# Mutating a nanobody against a LuxR family regulator

The target is a LuxR family transcriptional regulator from Bacillota.

Target sequence: MNQERKKQLLEEYKTMPTYYGIIQIKNEKNGKIFIEAVPNIKNRWHFYKLNLDNNFYRNSLLQADWFTYKEESFSYEVLWKKKTDDVDNMKEELKKRKKEWLLKLEPYGEKGYNKPMRE

Starting nanobody, numbered sequentially along the chain: QVQLQESGGGLVQPGGSLRLSCAASGDTSNIYVVGWYRQAPGHQRELVAVKRSDGSTSYTESVKGRFTISRDNARKMVYLQMNSLKPEDTAVYYCNANVRVRRGGLLETDEYWGQGTQVTVSS

This is the structural model for those sequences.
């Protein structure tokens, strides 16, 4: 790759749109799902795999099953995404979208790894 | 790739009933969750009811026991039966579908909306 092409690729990377959204991690052996709202979906699966391998989510049901069932039992999906352009308060937007998707999927108990949001 | 069209809205007295319909067309084979949202004037759009591909359903608390979502796959229809209607149910109701797609080896979901149907419950 020549220097002009490297410069071109760097410029394309700097101008790429950013997406926020809802991700899903699924244990394909038991069907349980985990969902989370994230401010940037780029490389999110790699981020979760790295953290789960290092026990970063200690005391979570997902962390326990990650060690029990091993990485190859899990799959990753982007359930919803949107460009970040028009979001005034990303924290509140993520909270709103997570609440919506928790109702959609009810990933609790036998169905998943999420805990219900407090009232 | 998926088009949704609602019908069945209208004016109804408190305590009355309406049945909303949503006709789906296009490539509907990978729809994994369908639902109804509503938006009252001055409010954000809110999820009302969902039906998942495994047949299970969920409802927002304010409509539990009064609303029922159902689906007829042969006719490509989604329904919302609304009973015991209250003035606070007044809104534009939207049909929504989430469709799985595979892009570049990754699983993603596309979202489709209908244009909405007005429900007005007069006090």
């Amino acid at each position: 790759m020549n220097q002009e092409r490297k410069k071109q690729l760097l410029e394309e990377y700097k101008t790429m749109p950013t997406y926020y959204g809802i991700i899903q991690i699924k244990n394909e052996k038991n069907g349980k799902i985990f969902i989370e709202a994230v401010p940037n979906i780029k490389n999110r699966w790699h981020f979760y795999k790295l953290n789960l391998d290092n026990n970063f989510y200690r005391n979570s049901l997902l962390q326990a099953d990650w060690f029990t069932y091993k990485e190859e039992s899990f799959s990753y999906e982007v359930l919803w995404k949107k460009k970040t352009d028009d979001v005034d308060n990303m924290k509140e937007e993520l909270k709103k979208r997570k609440k919506e998707w928790l109702l959609k999927l009810e990933p609790y108990g036998e169905k998943g790894y999420n805990k219900p949001m407090r009232e | 790739q998926v088009q949704l069209q609602e019908s069945g809205g209208g004016l109804v007295q408190p305590g009355g009933s309406l049945r909303l319909s949503c006709a789906a067309s296009g490539d509907t084979s990978n729809i994994y969750v369908v639902g109804w949202y509503r938006q009252a004037p001055g409010h954000q759009r809110e999820l009302v009811a969902v039906k998942r591909s495994d047949g299970s359903t969920s409802y927002t608390e304010s409509v539990k026991g009064r609303f029922t979502i159902s689906r007829d796959n042969a006719r490509k229809m989604v329904y919302l039966q609304m009973n015991s209607l209250k003035p606070e149910d007044t809104a534009v109701y939207y049909c929504n579908a989430n469709v799985r797609v595979r892009r570049g080896g990754l699983l993603e979901t596309d979202e489709y909306w209908g244009q909405g149907t007005q429900v007005t419950v007069s006090s």

Every structure and binding effect described here is inferred by computation, and none has been observed experimentally.

## T109F

Our first mutation, T109F in CDR3, is predicted to impair binding. The original threonine hydrogen-bonds to target E77, pairs backbone to backbone with V78 and rests against L79. Phenylalanine touches the same residues but makes neither bond, and binder L107 also loses its backbone bond to V78. The added nonpolar surface apparently cannot pay for the lost polar contacts along this target strand. We keep the starting design as the template, the design each variant is built on and compared with.

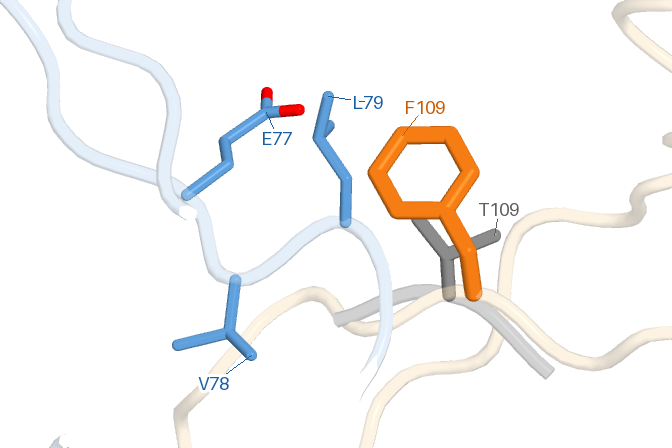
T109F near target E77, V78 and L79, with the old side chain in gray, the new one in orange and target residues in blue. The close-ups each come from a single predicted structure, whose polar contacts are dashed; some don't hold up in repeat predictions, and the text doesn't count them.

## T109I

With T109I, predicted affinity falls sharply, and the nanobody can no longer be placed reliably on the target. Isoleucine is branched like threonine but has no hydroxyl to offer target E77. As with phenylalanine, the lack of a polar group may be part of the problem.

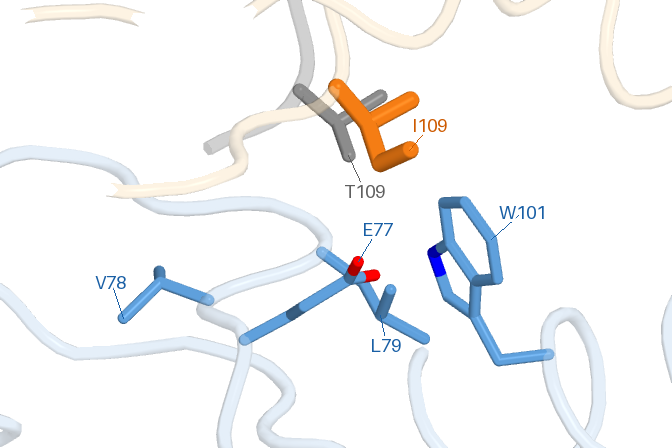
T109I with target E77, V78, L79 and W101.

## N96K

The CDR3 mutation N96K gives a much poorer predicted binder, with no dependable bound structure. In the template, this asparagine accepts a hydrogen bond from target K104. Lysine cannot play that role, and it probably brings one positive charge up against another.

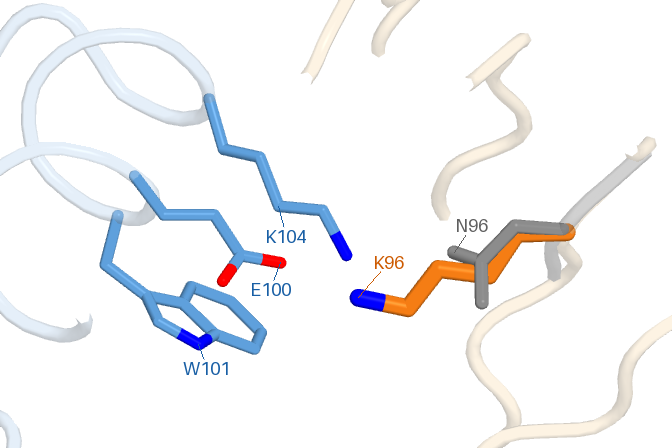
The N96K variant laid onto the earlier design's pose, with target E100, W101 and K104.

## S58D

In CDR2, S58D is predicted to impair binding severely. The serine sits against target E106 and hydrogen-bonds to it. No convincing complex emerges with aspartate, plausibly because a small hydrogen-bond donor has become a carboxylate that repels the glutamate.

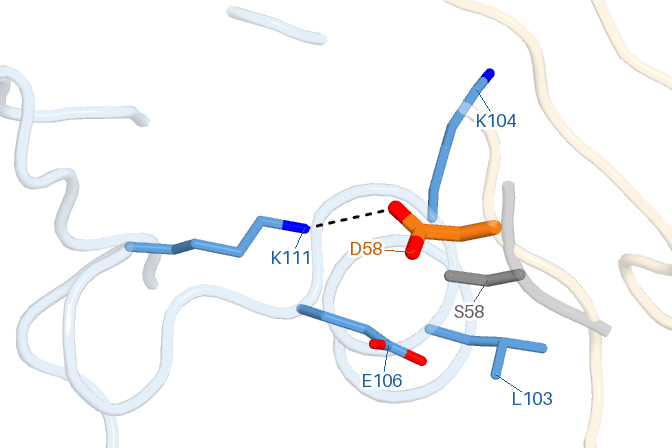
S58D beside target L103, K104, E106 and K111.

## E111L

Predicted affinity falls with E111L. The CDR3 glutamate lies near target E100, so you might expect removing its charge to help. Yet leucine only grazes target W80 and K104, while framework Y37 loses its hydrogen bond to target E100 and its packing against E100 and K104. Binder S56 and L106 pick up contacts with target K111 and Y76, respectively, but these seem not to make up for the weaker hold on the helix.

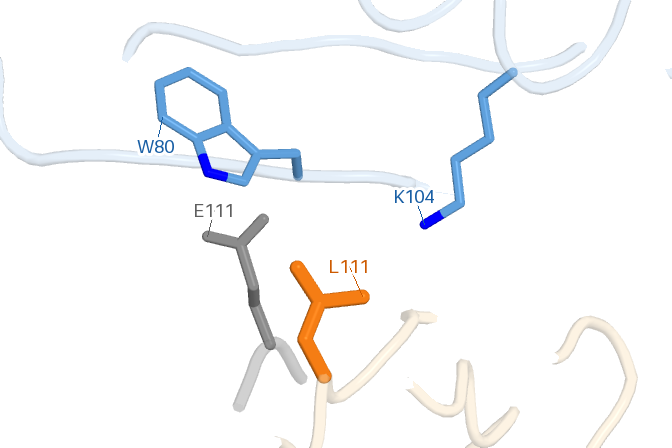
E111L with target W80 and K104.

## R52Y

R52Y, in CDR2, makes a far poorer predicted binder whose position on the target is uncertain. Look at what the arginine does: it hydrogen-bonds to the backbone of target L103 and K104, leans on L105 and forms a salt bridge with E106. Tyrosine removes a like charge near target K111, but it probably cannot replace such a versatile, positively charged donor.

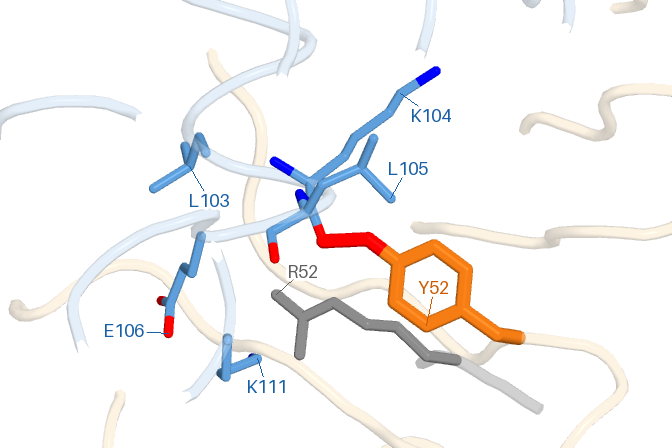
R52Y among target L103, K104, L105, E106 and K111.

## E108D

E108D leaves predicted affinity about the same. The shorter CDR3 side chain gives up a salt bridge with target K81 and merely brushes E77 and V78, and binder L107 loses its backbone bond to V78. Those contacts appear dispensable here. With nothing gained overall, the template keeps its glutamate.

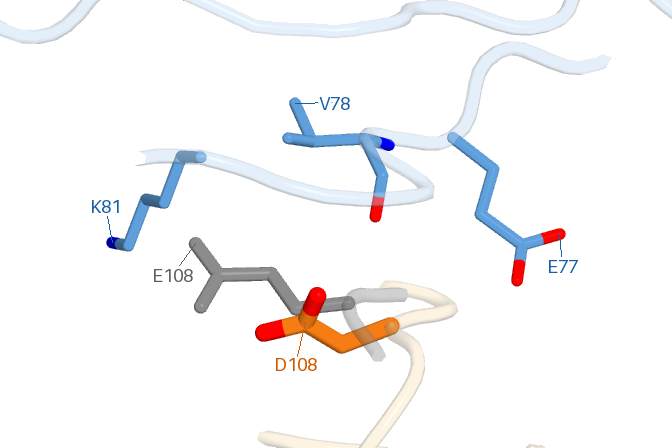
E108D with target E77, V78 and K81.

## E111I

With E111I, predicted affinity drops steeply, and no trustworthy binding arrangement is found. Isoleucine, like leucine, removes the charge near target E100, and again the design suffers. Together, these variants suggest that the position suits a polar side chain despite its acidic neighbor.

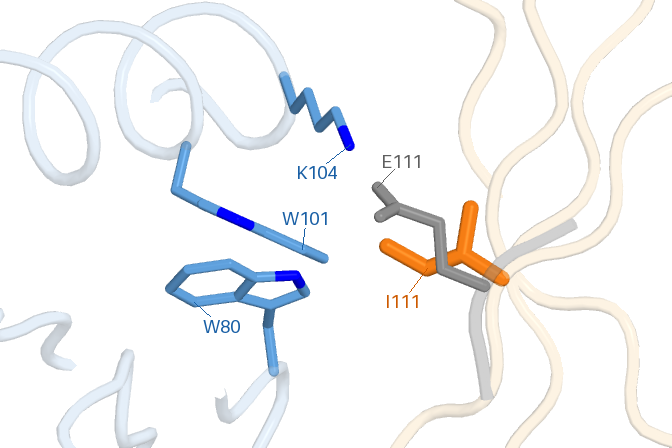
E111I near target W80, W101 and K104.

## Y32H

In CDR1, Y32H is predicted to leave binding essentially unchanged. Tyrosine makes only glancing contact with target L79, W101 and L105, and histidine is just as loosely engaged with E77. Neither ring seems to contribute much in this setting, and we retain the tyrosine.

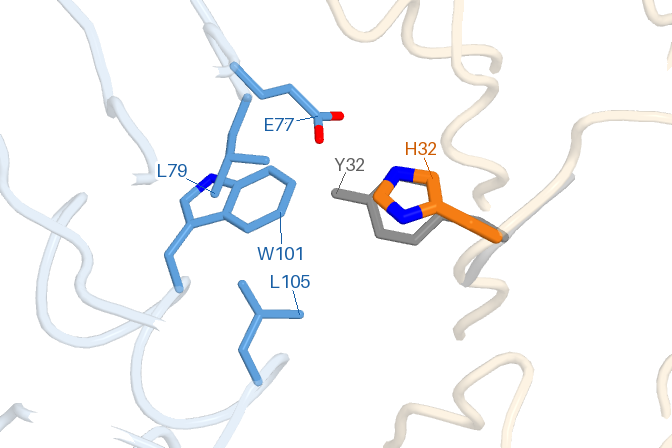
Y32H with target E77, L79, W101 and L105.

## L107S

The CDR3 mutation L107S is predicted to improve binding. Serine keeps leucine's contact with target E77 and its backbone bond to V78, so the differences lie elsewhere. Binder Y32 now rests against target L79, and T109 gains a hydrogen bond to the L79 backbone while losing the one to E77. Framework Q44 also loses its bond to target K96.

A small polar residue may suit the acidic E77 and let the loop settle differently, though these mixed changes do not establish a cause. L107S goes into the template.

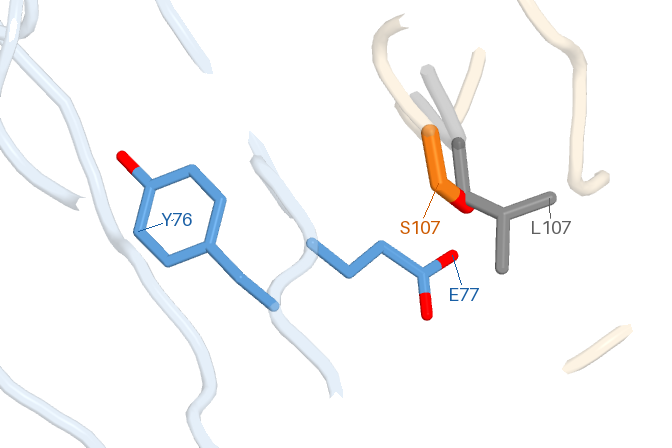
L107S beside target Y76 and E77.

## N98V

N98V, also in CDR3, is predicted to impair binding greatly, leaving the complex poorly defined. The asparagine lies against target W101 and hydrogen-bonds to K104. Valine could offer nonpolar contact but cannot accept that bond. As at binder position 96, a polar partner for the lysine appears to matter.

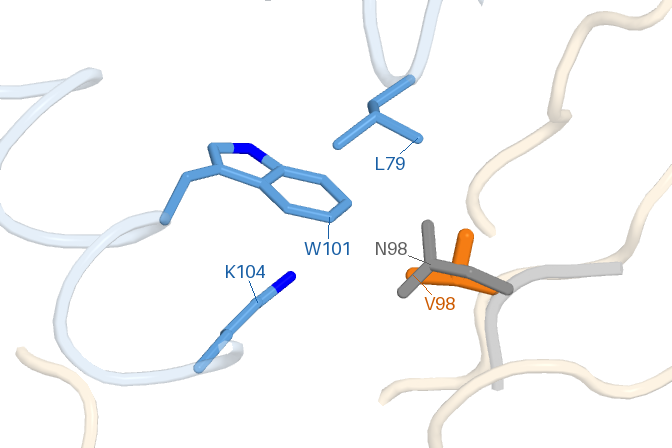
N98V with target L79, W101 and K104.

## T109Y

Predicted affinity rises substantially with T109Y. In the current template, threonine touches target L79 and hydrogen-bonds to the backbone of V78 and L79. Tyrosine gives up those bonds, but lies against both E77 and L79 and hydrogen-bonds to E77. Elsewhere, binder D54 gains a salt bridge with target K111, and framework Q44 and L47 gain packing against target K96 and E100, respectively. Binder Y32 loses contacts with target Q24, L79 and L105.

Why tyrosine, when phenylalanine and isoleucine both lowered predicted affinity? A ring tipped with a hydroxyl may serve the nonpolar leucine and the charged glutamate at once. However, only tyrosine is tested alongside L107S, so we cannot separate the hydroxyl's effect from that background. The template now carries L107S+T109Y.

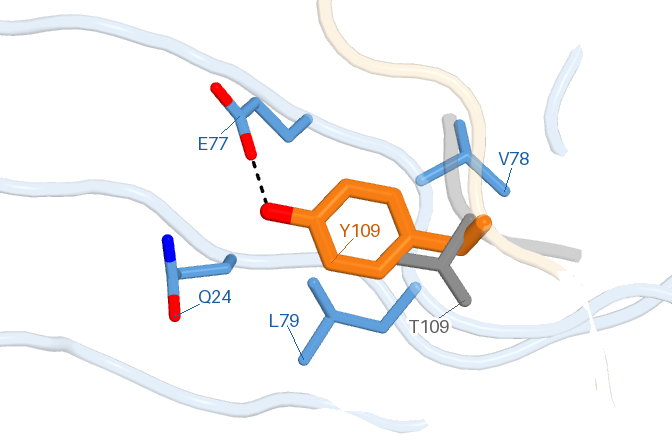
T109Y with target Q24, E77, V78 and L79.

## R100F

R100F yields a much poorer predicted binder, with no reliable placement. This CDR3 arginine forms a salt bridge with target E77 in the starting design, but has no persistent target contact in the current template. Direct contacts therefore do not explain the result, and an effect on loop shape or charge is only a possibility.

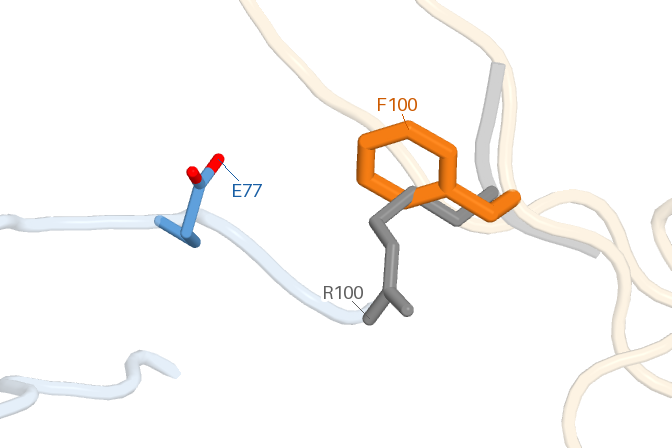
R100F with target E77.

## V33Q

Predicted affinity falls a long way with V33Q in CDR1, and the bound arrangement becomes uncertain. Valine only skims target K104 and L105, so there is little direct contact to lose. Perhaps the longer, polar glutamine crowds the surroundings of K104 or disturbs the nanobody itself.

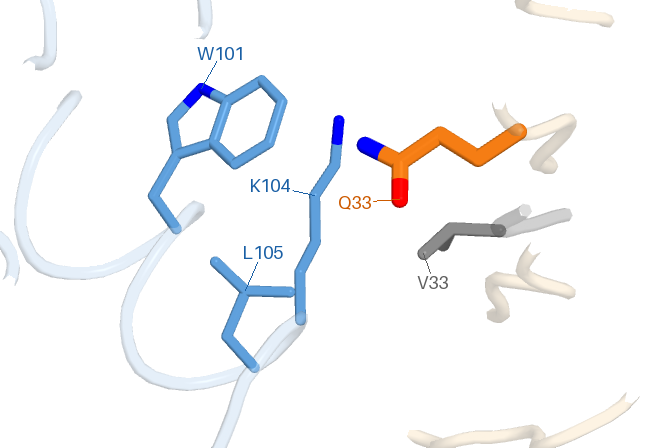
V33Q near target W101, K104 and L105.

## S58T

S58T is predicted to impair binding. Threonine preserves serine's hydrogen bond and packing with target E106, but loses the contact with L103. Framework Y37 loses its hydrogen bonds to target E100 and K104, along with its packing against E100. Binder Y32 gains contacts with target Q24 and L105, and R52 with L105, apparently without compensating.

The extra methyl group may shift how the nanobody sits on the helix. Taken with S58D, this points to a preference for a very small, uncharged donor, and the serine stays.

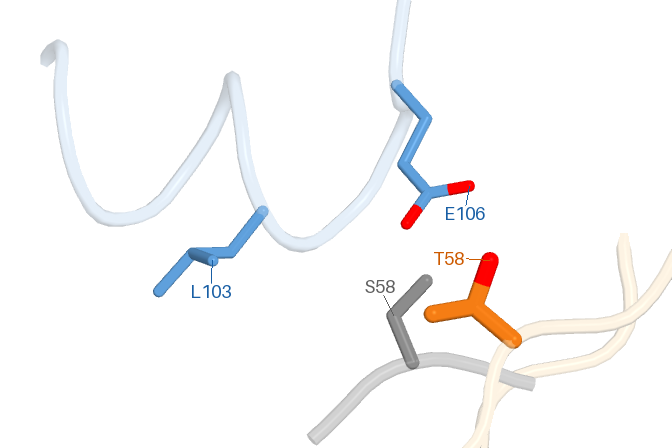
S58T beside target L103 and E106.

## The resulting design

The best design overall is L107S+T109Y, a far better predicted binder than the starting nanobody, with a confidently modelled interface.

Final sequence: QVQLQESGGGLVQPGGSLRLSCAASGDTSNIYVVGWYRQAPGHQRELVAVKRSDGSTSYTESVKGRFTISRDNARKMVYLQMNSLKPEDTAVYYCNANVRVRRGGLSEYDEYWGQGTQVTVSS

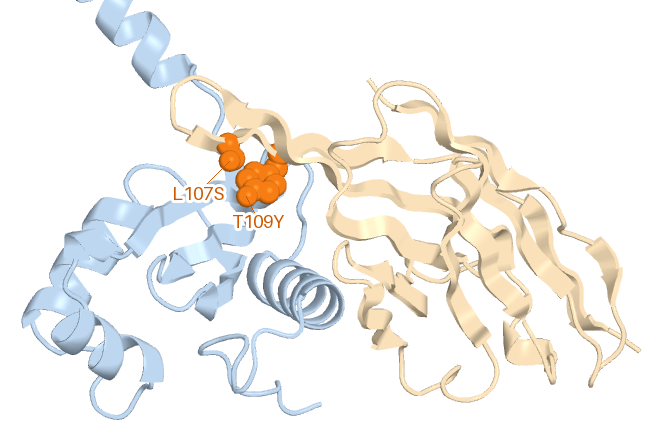
The whole final complex, with the target in pale blue, the binder in pale orange and the side chains that differ from the start as orange spheres.

## What this target wants from a binder

The predictions favor surrounding target K104 with polar partners. Binder N96, N98 and Y37 hydrogen-bond to it, and in the final model E111 forms a salt bridge with it while also bonding to target W80. Binder Y37, L47 and V50 supply aromatic and aliphatic packing against the same helix.

Where that helix gives way to a loop, the models favor arginine at binder position 52 to engage the backbone of target L103 and K104, and a small serine at 58 for target E106. Nearby, binder D54 pairs with target K111. Along the target strand, they favor serine at 107 with tyrosine at 109: both hydrogen-bond to E77, and the ring also covers L79.

The predictions argue against positive charge at binder position 96, negative charge or added bulk at 58, tyrosine at 52, and the purely nonpolar replacements tried at 98, 109 and 111. They also favor keeping binder V33 and R100, despite their scant direct contact. Binder positions 32 and 108 tolerate the conservative mutations tried, with no predicted gain.